Q: The target is a bacterial DsrE family protein: MCANAELPPFRLSRVPKILVHMTSGPESPTRAALGFLVAKAAVEEGHEVVLFLAGDSVQLLRDSVLDSLVGLGTGSLRESYDAVVASGARIYASGMSSKARGLGEEDLDDKPVELAMPNKLVQLALESDRVLTY

The starting binder is an antibody Fv: VH: EVQLVESGGGLIQPGGSLRLSCAASGFTFSDYIMSWVRQAPGKGLEWVSVIYLGGITYYADSVKGRFTISRDNSKNTLYLQMNSLRAEDTAVYYCARGLYAPLMGVWGQGTTVTVSS VL: DIQLTQSPSFLSASVGDRVTITCRASQGIGGALAWYQQKPGKAPKLLIYAAKRLLSGVPSRFSGSGSGTEFTLTISSLQPEDFATYYCLHTSNDITFGLGTKVEIK

Folding the sequences together gives this model.
């Protein structure tokens, strides 16, 4: 460490990037809500955040789930989702998981979510500094 | 009851420096992202800078390298240090408290900076 | 880097009119679009965030829609207090306001 107190010892030159990989859906309401809540906390710290929803977590994109899901101690899913969207964080959802669960245009057309395949998740993980899974 | 009060504006010559302050009250200051936004006379809004909860800062390209945002949580005060001022920096400068990162929810009344020969 | 084009830049309307203001982004911004209202001599006031979510206390005659690159603010029945300038703001990658739409009494 530099002994000169007039200079900072370290400066970051780039924004940390966090992937929030979600697999829990309405069957696990606290884990599902935590995924979006942690993503919200990361954007509030100024980090670059990307989300990838796979498996049962794609069910969270139904308005009926978004509007009603609350985990214990997490607040509402809708509030955390809206904060994440308002921040400009990118949200991906598995095309395979969505098809298997019958998510259609009515669920996705009004949402800023891009359908993607497993290779995109691997790419995002390799590009990220940290990966959190819910 | 949430209040944001900007101060430190004034008339300055090009190349000069000013430090703006924003005194915050009615909320837990350290819990909120804070921003500066400016508006030139007769013009629209221009975002200037933001400071996030972890201390990460961002700047508009037009001020990058000349302006520095900072905060002192013990004094509930946000600052904007403006160096190498130009005529195009003439504006009302608003302090704003974040709603969702980095969206601005509560605004002050503004302080006027005039940069003129 | 992402630019917002608001249209129209100016409109003249009567009390009771339906008013629609458009904001177009030069690149996709998902739903990271907000709408602000500003009256002369006053600070801006947030109306809508996440493209379509109405802030608590904002009258229900205001609504937002859109995603990606095209967004609209609608005032279903213009009231005397709605004569103001409206700005869109995006927060995707950077933070940029549109140039504004001034709504004046006809």
């Amino acid at each position: 460490m530099c002994a000169n107190a007039e200079l900072p010892p370290f400066r970051l030159s780039r924004v940390p990037k966090i992937l929030v990989h979600m697999t829990s859906g309405p069957e696990s309401p606290t884990r599902a809500a935590l995924g979006f809540l942690v993503a919200k906390a990361a954007v509030e710290e100024g980090h670059e955040v990307v989300l990838f929803l796979a498996g049962d977590s794609v069910q969270l994109l139904r308005d009926s789930v978004l509007d009603s899901l609350v985990g214990l101690g997490t607040g509402s899913l809708r509030e955390s989702y809206d904060a994440v969207v308002a921040s400009g964080a990118r949200i991906y959802a598995s095309g395979m998981s969505s098809k298997a669960r019958g998510l259609g245009e009515e669920d996705l057309d009004d949402k800023p979510v891009e359908l993607a395949m497993p290779n995109k998740l691997v790419q995002l993980a390799l590009e990220s500094d940290r990966v959190l899974t819910y | 009851e949430v209040q944001l009060v900007e101060s430190g504006g004034g008339l300055i010559q090009p190349g000069g420096s000013l430090r703006l302050s924003c005194a915050a009250s009615g909320f837990t200051f350290s819990d909120y992202i804070m921003s500066w936004v400016r508006q030139a006379p007769g013009k629209g809004l221009e975002w200037v800078s933001v400071i996030y909860l972890g201390g990460i800062t961002y700047y508009a390209d037009s001020v990058k390298g000349r302006f520095t945002i900072s905060r002192d949580n013990s004094k509930n005060t946000l600052y904007l240090q403006m160096n190498s001022l130009r005529a195009e920096d003439t504006a009302v400068y608003y302090c704003a408290r974040g709603l969702y990162a980095p969206l601005m929810g509560v605004w002050g009344q503004g302080t006027t900076v005039t940069v003129s020969s | 880097d992402i630019q917002l084009t608001q249209s129209p830049s100016f409109l003249s309307a009567s009390v009771g009119d339906r008013v629609t203001i458009t904001c177009r982004a030069s690149q996709g911004i998902g739903g990271a679009l907000a709408w602000y209202q500003q009256k002369p001599g006053k600070a801006p006031k947030l109306l809508i965030y996440a493209a379509k979510r109405l802030l608590s206390g904002v009258p229900s005659r205001f609504s937002g829609s859109g995603s990606g690159t095209e967004f609209t603010l609608t005032i279903s029945s213009l009231q005397p207090e709605d004569f103001a300038t409206y700005y869109c703001l995006h927060t995707s990658n950077d933070i940029t306001f549109g140039l504004g739409t001034k709504v004046e009494i006809k």

Where do they meet?

A: On target helices bearing K40, E44, E45 and R78 to S87, and on loops bearing V15, G46, G88 and D110 to P112. The heavy chain covers the region around target E44, while the light chain faces target D82, A86 and D110. Numbering is sequential along each chain. All structures and binding outcomes here are computed predictions, not measurements.

Q: Does the heavy-chain Y52→K design hold the target as well as the start?

A: No, it is predicted to hold less well. The tyrosine, in CDR-H2, lies against target E44, E45 and G46, whereas lysine keeps only G46 and forms no salt bridge. A broad ring seems more useful here than a positive charge. The start remains the parent, the best design so far.

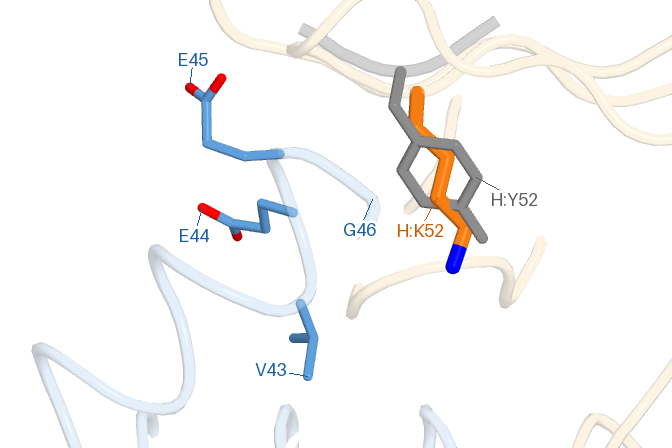
Heavy-chain Y52→K beside target V43 to G46, with the old side chain gray, the new one orange and target residues blue. The close-ups each come from a single predicted structure, whose polar contacts are dashed; the text goes by what most predictions agree on, which may be fewer bonds.

Q: Does heavy-chain Y52→R + L53→K push affinity up or down?

A: Far down, by prediction. Arginine keeps only target G46. Lysine forms a salt bridge with target E44, but the leucine's backbone-to-backbone hydrogen bond to that residue disappears, as does packing from heavy-chain I33. Charge pairing apparently cannot replace the close fit.

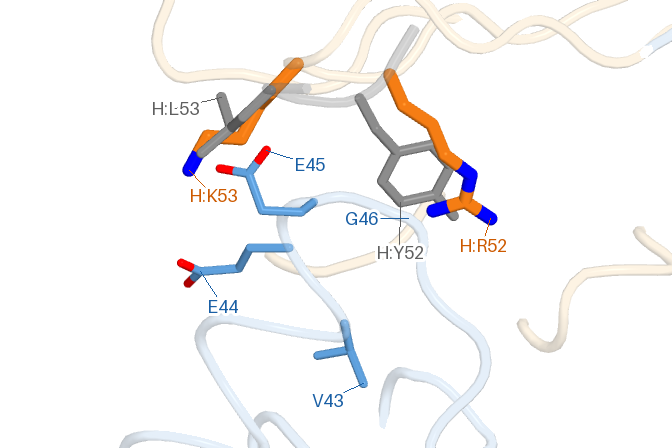
Heavy-chain Y52→R + L53→K beside target V43 to G46.

Q: What happens to binding with heavy-chain G54→S + light-chain A32→G?

A: Predicted binding stays about level, so the parent is unchanged. Heavy-chain G54 bonds to target E45 through its own backbone, while serine hydrogen-bonds to the glutamate's backbone and rests against it. Light-chain position 32 only grazes target V85, A86 and G88 either way.

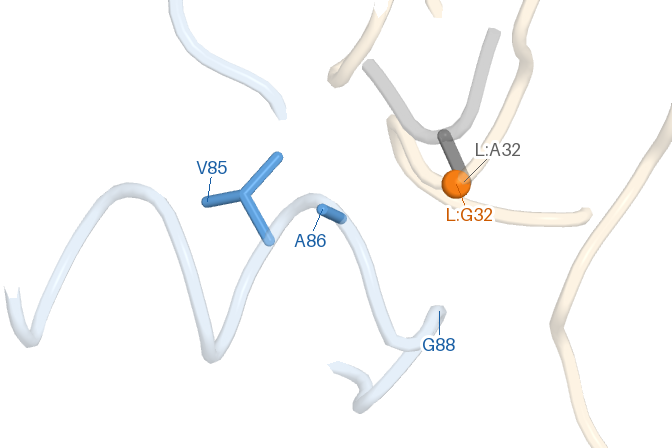
Light-chain A32→G near target V85, A86 and G88.

Q: Does heavy-chain P102→I + light-chain G31→S + R53→K leave affinity intact?

A: No, predicted affinity drops. Isoleucine and serine turn faint contacts with target S87 and P112, respectively, into packing. However, lysine loses the arginine's salt bridge and packing with target D82, although light-chain Y49 gains a hydrogen bond there. Arginine's longer reach may matter, but this design doesn't isolate it.

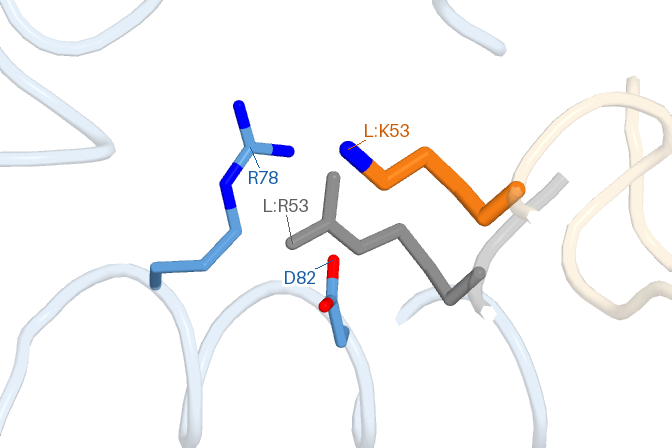
Light-chain R53→K near target R78 and D82.

Q: Does binding rise after heavy-chain L53→Y + P102→L + light-chain T91→S?

A: No, it is predicted to fall. Tyrosine touches target E44 and E45 but lacks the backbone bond to E44, a plausible cost. The new leucine loses the proline's faint contact with target S87, and serine preserves the threonine's hydrogen bond to the backbone of target A86.

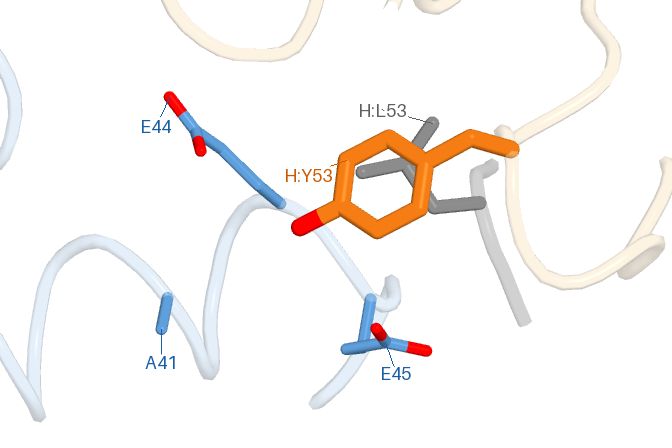
Heavy-chain L53→Y beside target A41, E44 and E45.

Q: Is light-chain R53→F better than the parent, worse or the same?

A: Worse, as modelled. Phenylalanine removes a positive charge near target R78, but gives up the salt bridge and packing with target D82. Pairing with that aspartate appears to outweigh any repulsion, and new light-chain contacts with target G88 and D110 don't compensate.

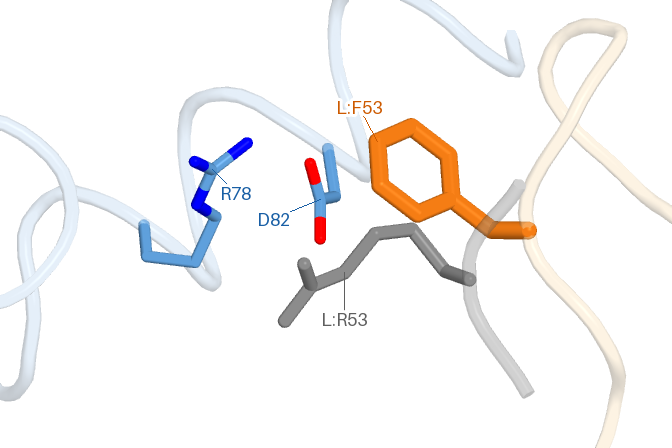
Light-chain R53→F near target R78 and D82.

Q: Does heavy-chain L53→G + light-chain G30→S hold on as well as the parent?

A: No, its predicted hold is weaker. Serine settles against target P112, which was only brushed before, but glycine loses both the packing and the backbone bond with target E44. Lysine and tyrosine also lack that bond, suggesting that leucine helps position this stretch of CDR-H2.

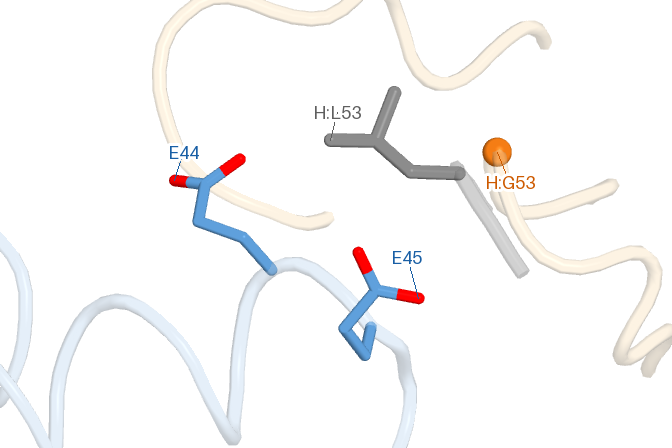
Heavy-chain L53→G beside target E44 and E45.

Q: Which way does heavy-chain Y52→M + light-chain A32→M move affinity?

A: Down, in the prediction. The heavy-chain methionine keeps target G46 but trades E44 and E45 for F10. The light-chain methionine presses on target V85 and G88, which alanine hardly reached. The binder shifts, gaining some contacts while light-chain A50 and R53 lose packing on target V85 and D82, so blame is hard to assign.

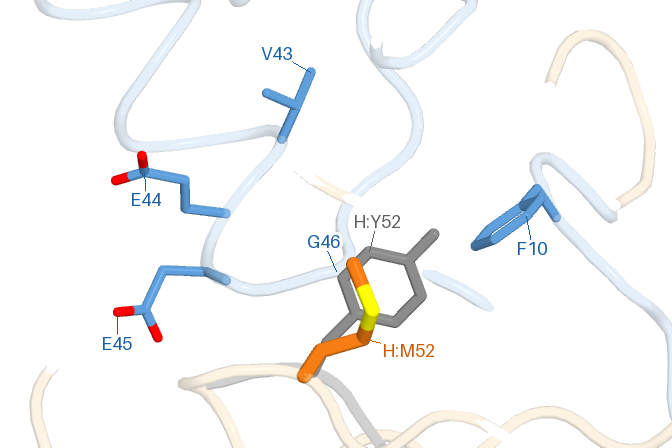
Heavy-chain Y52→M near target F10 and V43 to G46.

Q: What happens when the binder carries light-chain S92→G?

A: Binding is predicted to improve, and this design becomes the parent. The serine, in CDR-L3, skims target G88, and glycine skims A86, S87 and G88. Such faint contacts don't explain the gain. Glycine may give the loop room or flexibility to settle.

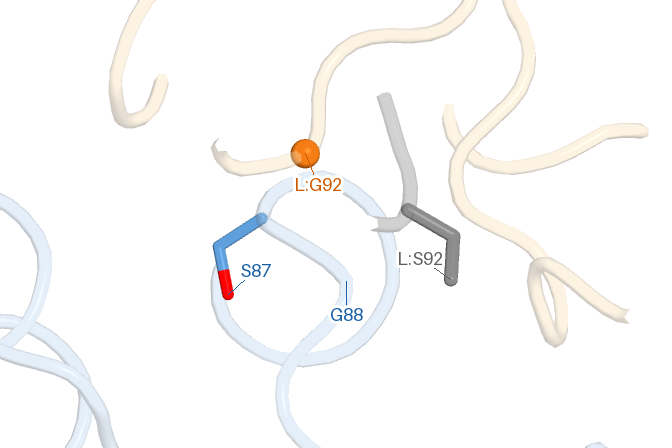
Light-chain S92→G near target S87 and G88.

Q: Is affinity intact after heavy-chain I33→A + Y58→N + light-chain G31→W?

A: No, computed affinity drops. Alanine loses the isoleucine's contact with target E44. Asparagine loses the tyrosine's packing on target V15 and its hydrogen bond to the backbone of target G46. Tryptophan leans on target P112 more than glycine did, and the binder shifts. Either the shortened side chains or the added bulk could be responsible.

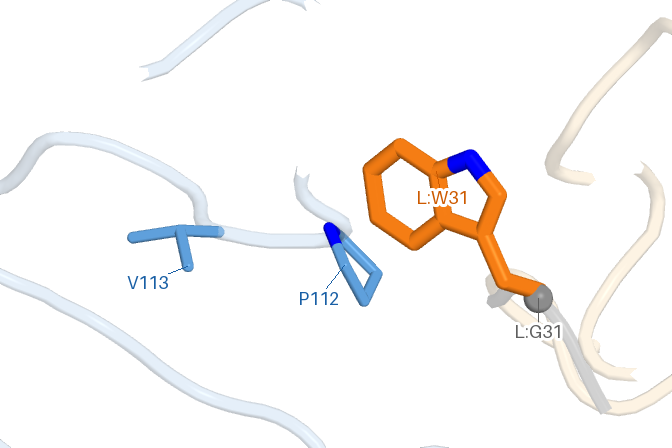
Light-chain G31→W near target P112 and V113, with the old binder laid onto the new pose.

Q: Does binding rise with heavy-chain G54→S + light-chain T91→S?

A: Yes, predicted binding rises, and both mutations join the parent. The heavy-chain serine again adds packing on target E45 and bonds to its backbone. The light-chain serine keeps the bond to target A86 without threonine's methyl group. Each appeared earlier in a design that didn't improve, so the accompanying mutations seem to matter, and neither earns sole credit.

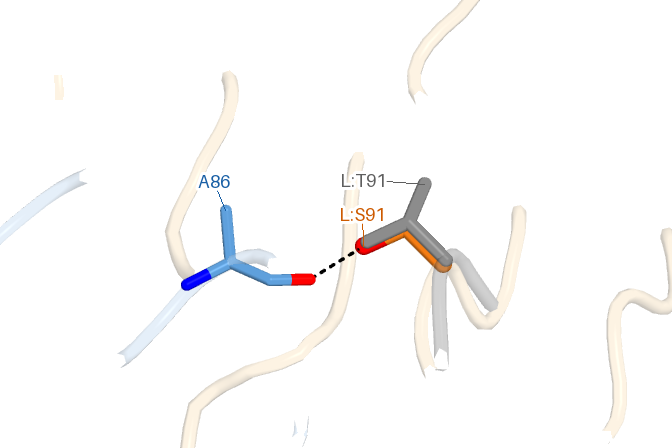
Light-chain T91→S beside target A86.

Q: Is heavy-chain Y59→N better, worse or the same?

A: About the same by prediction, and it isn't carried forward. Neither residue touches the target steadily. Neighbouring heavy-chain Y58 loses its hydrogen bond to target G46, which suggests that bond alone is not decisive.

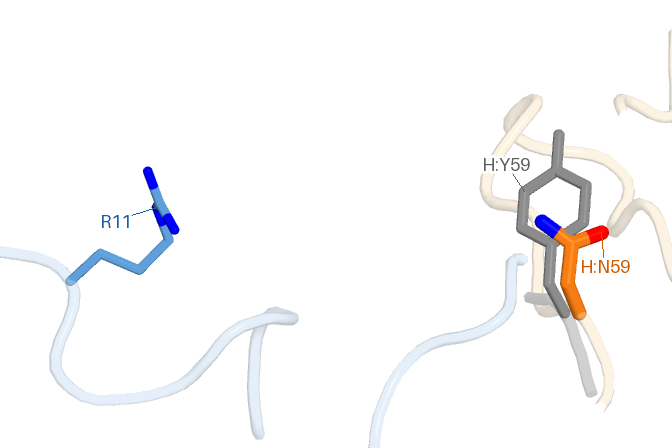
Heavy-chain Y59→N with target R11.

Q: Does heavy-chain L99→F + light-chain G31→Q + D94→S hold on as well as the parent?

A: Yes, it is predicted to hold even better, and it becomes the parent. Where glycine only grazed the target, glutamine reaches the backbone of target D110 with a hydrogen bond and lies against P112. The other mutated positions make no steady contact before or after. Heavy-chain Y100 gains target D82, heavy-chain A101 trades target S87 for E44, and heavy-chain I33 loosens from E44. Glutamine offers the most direct explanation, but the other mutations could help by shaping the loops.

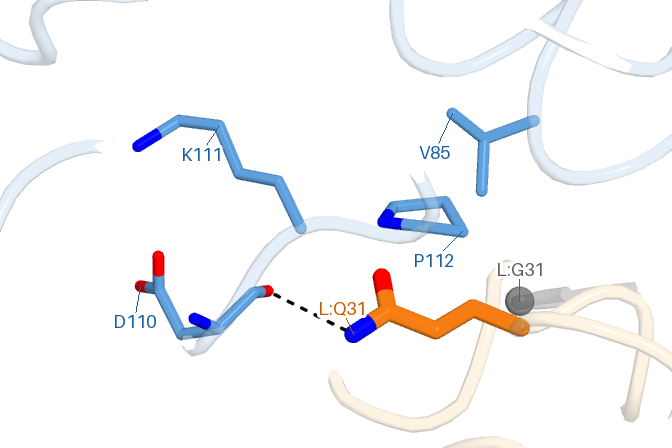
Light-chain G31→Q near target V85, D110, K111 and P112.

Q: Does light-chain Q31→I + Y49→N push affinity up or down?

A: Sharply down, as predicted. Isoleucine touches target V85 and P112, but its side chain cannot hydrogen-bond to D110. Asparagine loses the framework tyrosine's slight contact with target D82. Packing elsewhere on target K40, E44 and A86 also suffers, and either mutation could contribute.

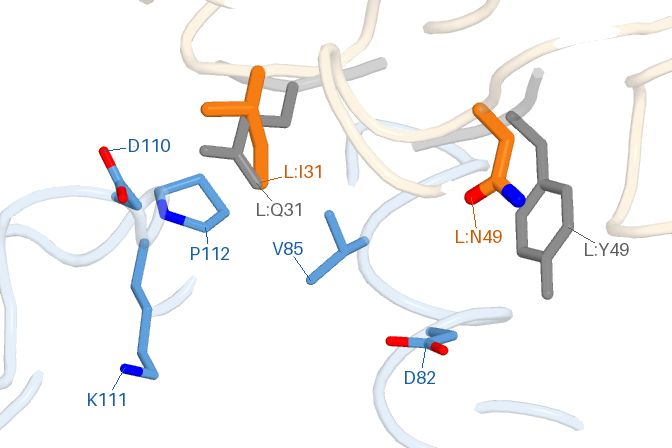
Light-chain Q31→I + Y49→N near target D82, V85 and D110 to P112.

Q: What happens to binding with heavy-chain I33→V + Y58→N + G98→P?

A: It is predicted to deteriorate greatly. Valine firms up contact with target E44, but asparagine again loses target V15 and G46. Heavy-chain position 98 has no steady contact either way, yet proline may distort CDR-H3, where Y100 and A101 let go of target K40 and E44.

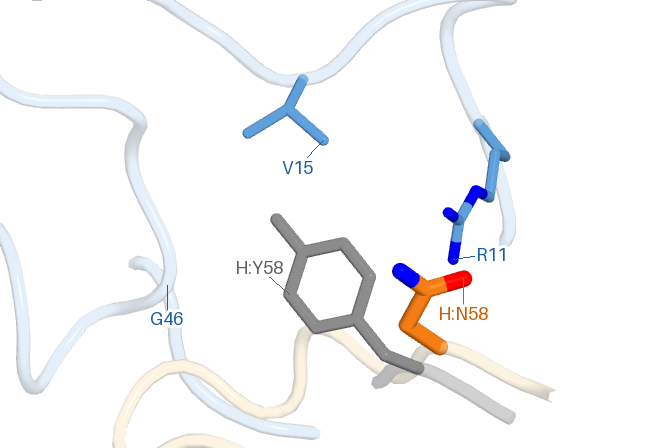
Heavy-chain Y58→N near target R11, V15 and G46.

Q: Which design is best overall?

A: The one carrying heavy-chain G54→S + L99→F and light-chain G31→Q + T91→S + S92→G + D94→S. It is predicted to bind far better than the start, with a confidently modelled interface.

Its sequence is: VH: EVQLVESGGGLIQPGGSLRLSCAASGFTFSDYIMSWVRQAPGKGLEWVSVIYLSGITYYADSVKGRFTISRDNSKNTLYLQMNSLRAEDTAVYYCARGFYAPLMGVWGQGTTVTVSS VL: DIQLTQSPSFLSASVGDRVTITCRASQGIGQALAWYQQKPGKAPKLLIYAAKRLLSGVPSRFSGSGSGTEFTLTISSLQPEDFATYYCLHSGNSITFGLGTKVEIK

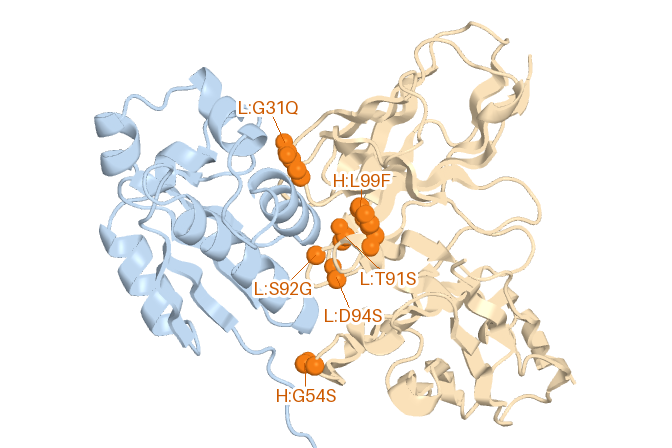
The final complex, with the target pale blue, the binder pale orange and side chains that differ from the start as orange spheres.

Q: What does this target want from a binder?

A: Around target E44 to G46, the predictions favor close packing and hydrogen bonds to backbone: an aromatic ring at heavy-chain 52, leucine at 53 and serine at 54, with tyrosine at 58 extending to target V15. Heavy-chain Y100 and A101 pack against the helices, though neither is varied here.

On the light chain, they favor arginine at 53 for target D82, a long polar glutamine at 31 for target D110 and P112, a small hydroxyl at 91 for target A86, and glycine at 92. Light-chain A50 and K52, also unvaried, supply packing and a salt bridge.

They disfavor swapping heavy-chain Y52 or L53 for positive charges merely because glutamates are near, shortening heavy-chain Y58, and breaking the salt bridge to target D82. The evidence is cleanest for heavy-chain Y52 and light-chain R53 and G92, since the other preferences rest on combined mutations.